# Reading a Nanobody Interface, One Replacement at a Time

The target is a transcriptional regulator of the BlaI/MecI/CopY family from *Clostridioides difficile*; the sequence below may be only one domain of it. Well-studied members of this family are DNA-binding repressors, some of which control antibiotic resistance genes.

Target sequence: MCLKKLSKLELVIMKFIWNLDIKTNSYEIIDYMKEEHNLPEKVALKTLSKLSKKRFLYVQETGKCMYYTVAIKEKAYLKLFFKRFCTFLDINSKYAFSF

The binder is a nanobody, a single antibody domain that reaches its target mainly through three loops, CDR1, CDR2 and CDR3. Residues are numbered sequentially along each chain shown, not by an antibody scheme.

Starting binder: QVQLVESGGGLVQAGDSLRLSCAASGRTSDIAVVAWFRQAPGKEREFVAAIFLIFESAYYADSVRGRFTISKDNAKNTVNLRMNSLKSEDTAIYYCAAVGYENLFGGYTSRKALYWGQGTQVTVSS

Predicted starting complex, target first:
Amino acid sequence: MCLKKLSKLELVIMKFIWNLDIKTNSYEIIDYMKEEHNLPEKVALKTLSKLSKKRFLYVQETGKCMYYTVAIKEKAYLKLFFKRFCTFLDINSKYAFSF
Amino acid sequence: QVQLVESGGGLVQAGDSLRLSCAASGRTSDIAVVAWFRQAPGKEREFVAAIFLIFESAYYADSVRGRFTISKDNAKNTVNLRMNSLKSEDTAIYYCAAVGYENLFGGYTSRKALYWGQGTQVTVSS
């Protein structure tokens, strides 16, 4: 099963959640996105839904709050990013050398 | 498009330090990785260092690990390569290269998605 690519916005939210390294509720994420990135609540909630569908987050509903925990660790995504870059370099290094 | 300009090259003696800078202009918001390569006369271009901008994670070729440091300067919007303890073997033209986030995940034709600078000469004498 291949890790799915994160959009830039999804990555911003995931970096916040990864950095906390604890269970995080939707209100904390919404406040962060509004204060640090000037993003509307609807956009943040839509992005959280996409991250859950991509299986980057586990979702737990407790009372009126949605809680999120990390399903895919930052190191796992960084390894994918590094692997893609190394593959890309081999191809483009060959063509760039023919300058 | 993206244009890259290297600066900071020069002639130094073994043991000296140099700082190279890579300045990007154009559609820079999607750049995900900036890397340095070098090419000595008669040799193939080789990887030196890379920084994954979103993660600020750095990677180095074994030959430079511990001596070179790649970093992002947010104030100047540049990626710098600090080269310490320079050796004659480090003599080369140093090239800055960049690739976009979306292009890293392209499956079929990513060959032209890597942007290159024109290079800056580093010469280390004994």

The site on the target is mostly helical and rich in aromatic side chains. F81, F82, F85 and F88 dominate it, with Y77 and L78 close by. Positively charged K5 and K8 lie at one side, near L6 and L11. The starting binder covers the phenylalanines with residues from all three CDRs, and its D30 and E102 form salt bridges with target K8 and K5.

Structures and outcomes alike are computed, resting on a model's own judgement of the interface; nothing here has been measured. Each round alters the parent sequence, meaning the best design so far. Before reading on from each heading, try to guess the result.

## 1. E102L, F105L and R111F

What happens to predicted binding with E102L, F105L and R111F, all in CDR3, is that it goes down, by a large margin. The parent sequence stays as it was. Binder E102 had a salt bridge with target K5, and L102 has no steady contact. L105 leaves K5, F81 and R84 for L11, Y77 and L78, while F111 gains a new patch around F88 and L89. The whole pose shifts, so the blame cannot be divided, though losing a charge pair beside a lysine probably doesn't help.

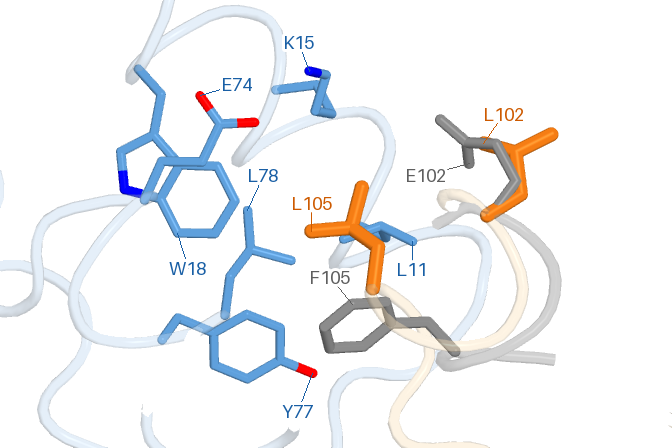
Close-up of E102L and F105L, with the old binder laid onto the new pose: old side chains gray, new ones orange, and target residues including L11, Y77 and L78 blue. These views use one predicted model apiece and draw its polar contacts as dashes; the discussion ignores those that don't recur across predictions.

## 2. R111K

Carrying R111K, the complex with the target is predicted to be about as stable as the parent sequence, which is kept. This CDR3 arginine only grazes target I91 and Y95, and the lysine has no steady contact at all. Both side chains are positively charged and neither is firmly engaged, which plausibly explains the small effect.

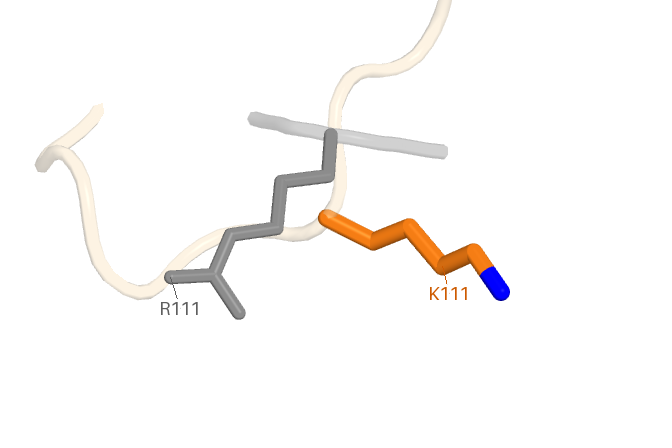
Close-up of R111K, with the old binder laid onto the new pose; no target residue is close enough to be drawn.

## 3. Y59E

Predicted affinity for the target after Y59E: reduced. The replacement is dropped. Binder residue 59, in CDR2, rests against target F82 both before and after, so the contact survives while its chemistry changes. A likely reason is that a charged glutamate suits a phenylalanine less well than an aromatic tyrosine does. Elsewhere, L104 loses its backbone hydrogen bond to target R84.

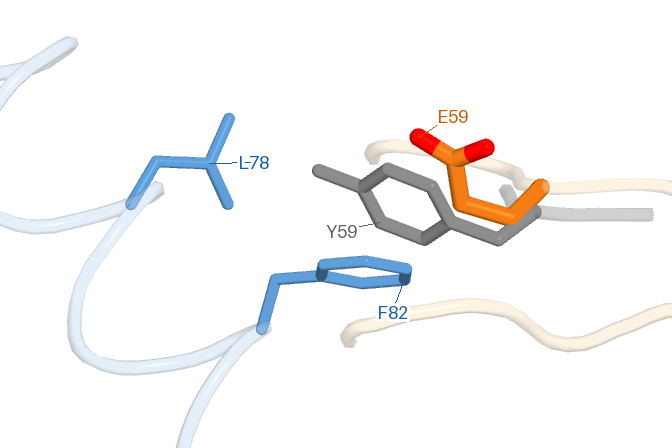
Close-up of Y59E, with target residues L78 and F82.

## 4. E102W

In simulations of the complex with the target, the E102W variant is predicted to bind less favorably than the parent sequence, which therefore stands. This round tests CDR3 position 102 alone. The tryptophan still lies against target K5, but it cannot form the salt bridge that glutamate made. The inference is that K5 prefers a negative partner here to a merely bulky one. The backbone hydrogen bond from binder L104 to target R84 is also lost.

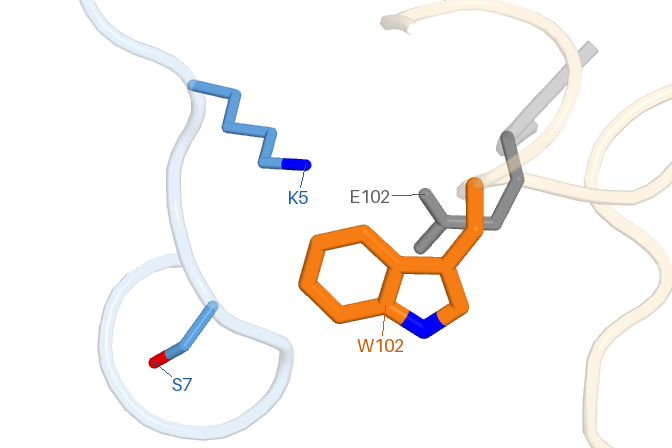
Close-up of E102W, with target residues K5 and S7.

## 5. V33M

What happens to predicted binding with V33M is that it goes up, so M33 joins the parent sequence. Binder V33, in CDR1, touched only target F85; M33 reaches both F81 and F85. A longer, flexible, greasy side chain probably suits this aromatic surface. The neighborhood rearranges too: binder A35 now meets F85 and F47 meets F82, while F52 gives up F82 and F85.

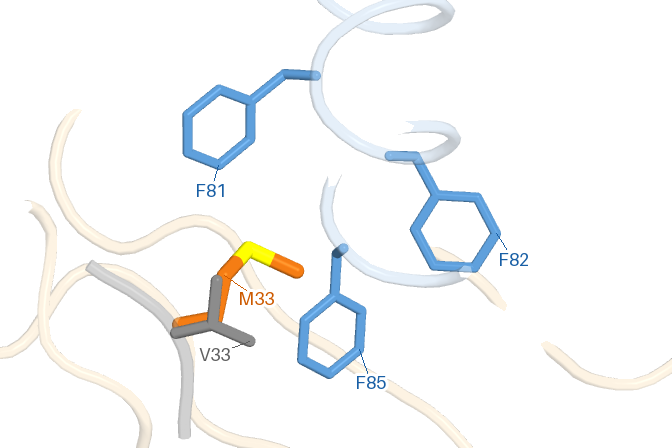
Close-up of V33M, with target residues F81, F82 and F85.

## 6. F55M and L104I

Carrying F55M and L104I, the complex with the target appears more stable than the parent sequence in the model, and both replacements are carried forward. In CDR2, binder residue 55 keeps its contacts with target K15, W18 and L78, trading L11 for E74. In CDR3, I104 keeps F81 and the backbone hydrogen bond to R84, but leaves F85 and F88. Both replacements stay hydrophobic, which fits the site, yet nothing here separates their contributions.

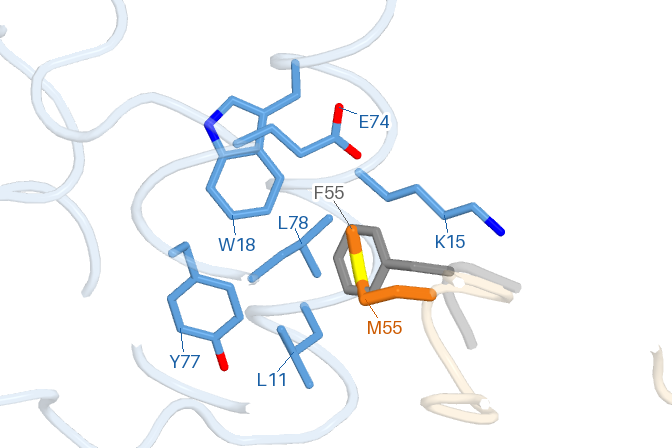
Close-up of F55M, with target residues including K15, W18, E74 and L78.

## 7. S57T, F105Y and Y108Q

Predicted affinity for the target after S57T, F105Y and Y108Q: improved. All three enter the parent sequence. In CDR2, T57 keeps target L78 and adds F99. In CDR3, Y105 holds on to L3, K5 and F81, and its side chain now hydrogen-bonds to Y77 and to the backbone of L6, while the loop's own backbone bond to R84 at this position disappears. Residue 108 has no steady contact either way. Tyrosine's hydroxyl, absent from phenylalanine, may well matter, but the pose shifts and the three replacements arrive together.

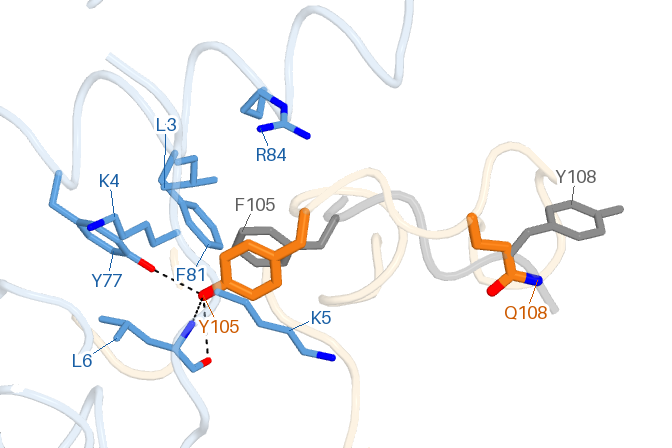
Close-up of F105Y and Y108Q, with target residues including L3, K5, L6, Y77 and F81.

## 8. A50G and A113N

In simulations of the complex with the target, the variant with A50G and A113N is predicted to bind about as favorably as the parent sequence, which is retained. Binder A50, in CDR2, touched target F85, and G50 does not. Residue 113, in CDR3, has no steady contact before or after. Alanine's side chain is a single methyl group, so its removal may cost little here, even though binder Y101 also lets go of F81.

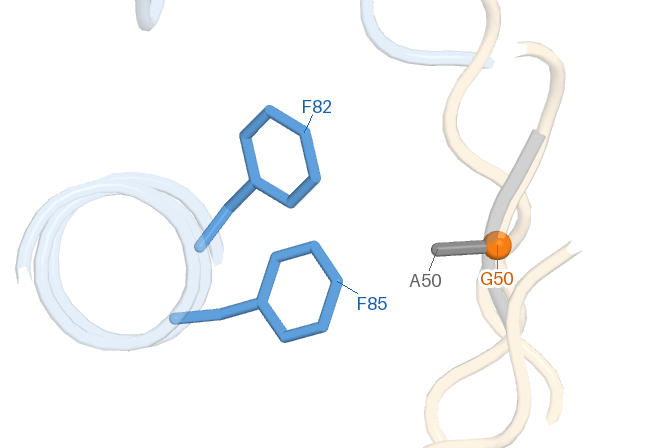
Close-up of A50G, with target residues F82 and F85.

## 9. F52I, A58S and Y105V

What happens to predicted binding with F52I, A58S and Y105V is that it goes down, and steeply. None is kept. In CDR2, binder F52 covered target L11, L78 and F81; I52 keeps only F81. Residue 58 had little contact to lose. In CDR3, V105 still touches K5 and F81, but a valine has no hydroxyl and cannot make the side-chain hydrogen bonds to Y77 and the L6 backbone. Those losses are plausible causes, though they cannot be weighed separately.

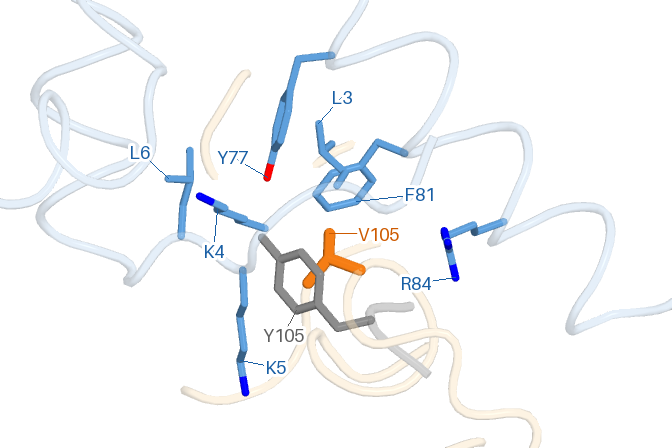
Close-up of Y105V, with target residues including L3, K5, L6, Y77 and F81.

## 10. Y101E, N103Y and Y105H

Carrying Y101E, N103Y and Y105H, the complex with the target appears far less stable than the parent sequence in the model, and all three CDR3 replacements are discarded. Binder Y101 lay across target K8, L11 and F81; E101 only brushes L6. Y103 stays on F88, as N103 did. H105 keeps K5 and F81 but drops L3 and both hydrogen bonds. Swapping an aromatic ring for a charged side chain at 101 probably hurts on such a greasy surface, but the round does not isolate it.

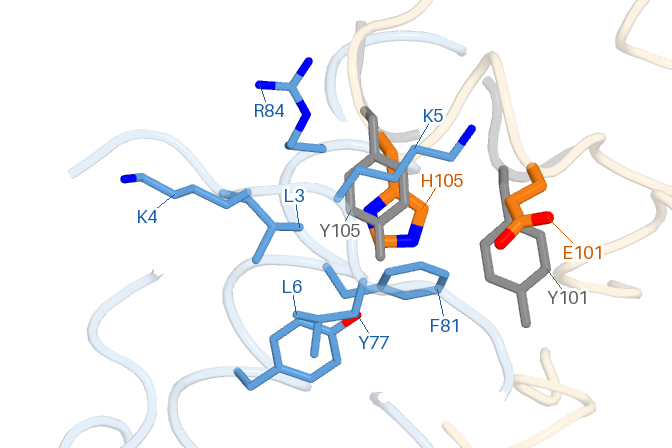
Close-up of Y101E and Y105H, with target residues including K5, L6, Y77 and F81.

## 11. A32G

Predicted affinity for the target after A32G: reduced. The parent sequence keeps its alanine. Binder A32, in CDR1, sat against target F81, and G32 has no steady contact. Since this is a single replacement, the result belongs to it, and the lost methyl group is a reasonable explanation. Other contacts move as well: the salt bridge between binder E56 and target K15 goes, while binder Y101 gains a hydrogen bond to the backbone of L6.

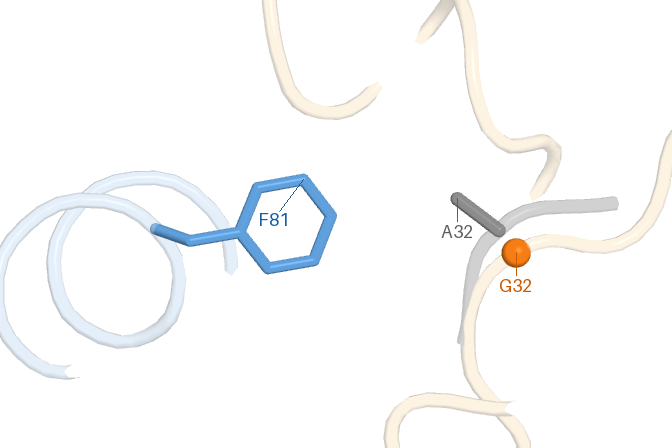
Close-up of A32G, with target residue F81.

## 12. A32S, Y105F and G106Y

In simulations of the complex with the target, the variant with A32S, Y105F and G106Y is predicted to bind less favorably than the parent sequence, so nothing changes hands. In CDR1, S32 only grazes target F81. In CDR3, F105 holds L3, K5 and F81 and regains R84, but loses the side-chain hydrogen bonds to Y77 and the L6 backbone. Y106, despite its size, finds no steady contact. The missing hydroxyl at 105 is one candidate cause among three replacements.

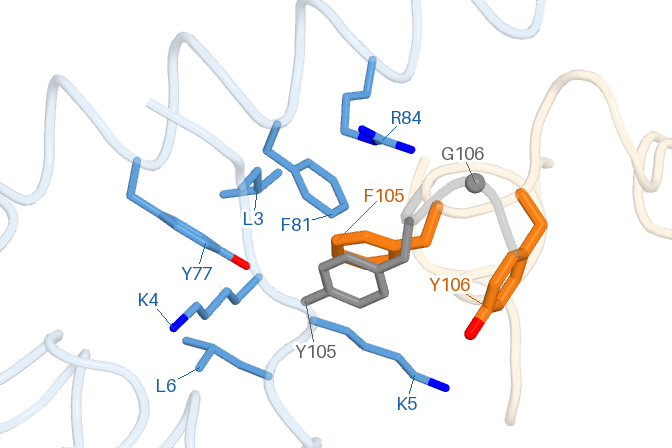
Close-up of Y105F and G106Y, with target residues including L3, K5, Y77, F81 and R84.

## 13. F52S, Y101R and S110T

What happens to predicted binding with F52S, Y101R and S110T is that it goes down, again by a wide margin, and the parent sequence survives intact. The model does not settle on a trustworthy arrangement for this variant, so its new contacts cannot be read. What is known is the starting point: binder F52 covered target L11, L78 and F81, and Y101 covered K8, L11 and F81. Replacing two aromatic side chains with a small polar one and a positive one, the latter near a lysine, plausibly undermines the interface.

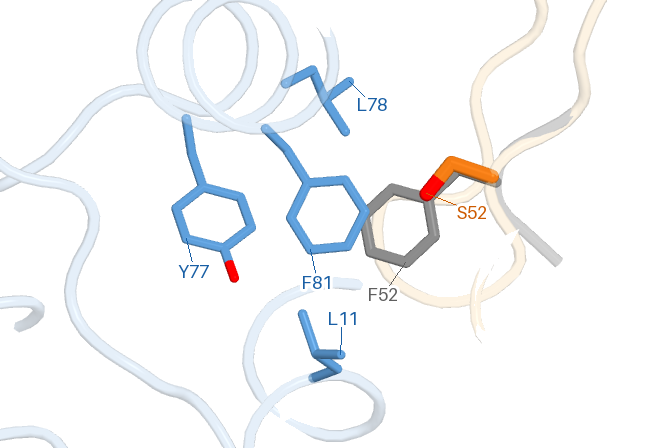
Close-up of F52S, with the variant laid onto the earlier design's pose and target residues L11, Y77, L78 and F81.

## 14. A50G and T57S

Carrying A50G and T57S, the complex with the target appears less stable than the parent sequence in the model. Neither CDR2 replacement is adopted. G50 loses target F85, as it did in Round 8, where the outcome barely moved. S57 keeps L78 but gives up F99, which T57 had reached. The comparison hints that threonine's extra methyl group is useful, though the partner replacement differs between the two rounds. A new salt bridge from binder D30 to target K8 does not rescue the prediction.

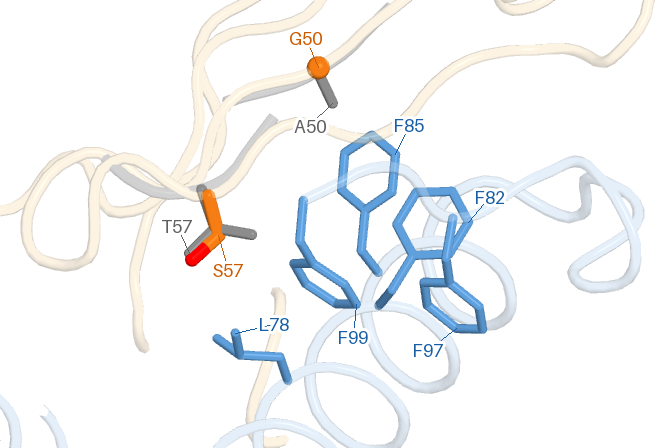
Close-up of A50G and T57S, with target residues including L78, F85 and F99.

## 15. E56G, Y105W and S110P

Predicted affinity for the target after E56G, Y105W and S110P: reduced. The parent sequence is unchanged. In CDR2, G56 cannot make the salt bridge that binder E56 formed with target K15. In CDR3, W105 spreads over L3, K4, K5, F81 and R84, yet gives up the side-chain hydrogen bonds to Y77 and the L6 backbone. P110 loses only a glancing touch on F88. More surface covered evidently does not make up for what is lost, and the missing charge pair may be part of that.

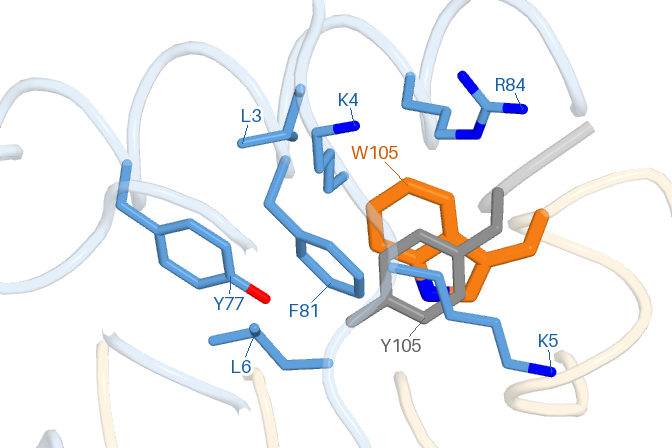
Close-up of Y105W, with target residues including L3, K4, K5, Y77, F81 and R84.

## 16. R111E and A113N

In simulations of the complex with the target, the variant with R111E and A113N is predicted to bind about as favorably as the parent sequence, which is kept. Binder R111 had a side-chain hydrogen bond to the backbone of target F88; E111 merely brushes N92. Residue 113 again has no steady contact. The contacts alone do not explain why losing that bond, and reversing the charge, costs so little.

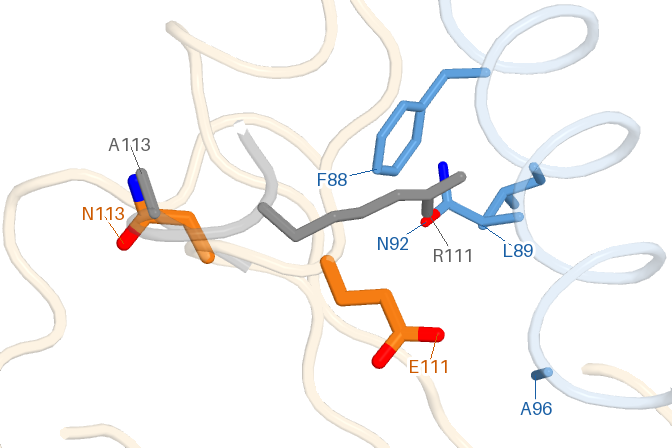
Close-up of R111E and A113N, with target residues F88, L89, N92 and A96.

## The best design and what the target wants

The best design overall is the one reached in Round 7, carrying V33M, F55M, S57T, L104I, F105Y and Y108Q. It is predicted to bind far better than the starting binder.

Final binder: QVQLVESGGGLVQAGDSLRLSCAASGRTSDIAMVAWFRQAPGKEREFVAAIFLIMETAYYADSVRGRFTISKDNAKNTVNLRMNSLKSEDTAIYYCAAVGYENIYGGQTSRKALYWGQGTQVTVSS

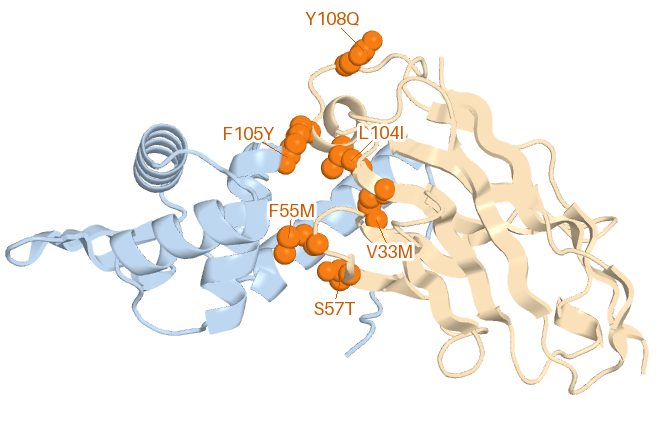
The whole final complex, with the target pale blue, the binder pale orange, and the side chains that differ from the start shown as orange spheres.

The predictions favor a binder that lays a hydrophobic, largely aromatic surface over target L11, L78, F81 and F85. Position 33 is the clearest case: methionine beat valine on its own. Position 32 wants a small alanine against F81; glycine alone was worse, and serine fared badly in company. Position 59 favors tyrosine over glutamate against F82.

Positions 52 and 101 look best as phenylalanine and tyrosine. Every variant that replaced them fell sharply, though always alongside other replacements. Position 105 favors tyrosine, which combines contact with K5 and F81 with hydrogen bonds to Y77 and the L6 backbone. Valine, histidine, phenylalanine and tryptophan all appeared in weaker variants, again never alone. Methionine at 55, isoleucine at 104 and threonine at 57 belong to winning combinations, so their individual shares remain open.

Near the target's lysines, negative side chains are worth keeping. E102 outdid tryptophan opposite K5 in the early pose, although that salt bridge is not among the final design's contacts. E56 pairs with K15 in the final design, but its value was never tested alone. Charge is not a cure-all, since glutamate did poorly at 59 and appeared in a failing combination at 101.

Position 113 seems forgiving, and so does 111 toward lysine and glutamate, though phenylalanine there appeared in a failing combination. Position 50 is less certain, since glycine there had little effect in one pairing and accompanied a loss in another. None of the three looks like a promising place for large gains. What the predictions advise against is trimming the aromatic core, putting charge onto the phenylalanine surface, or trading specific hydrogen bonds for sheer bulk.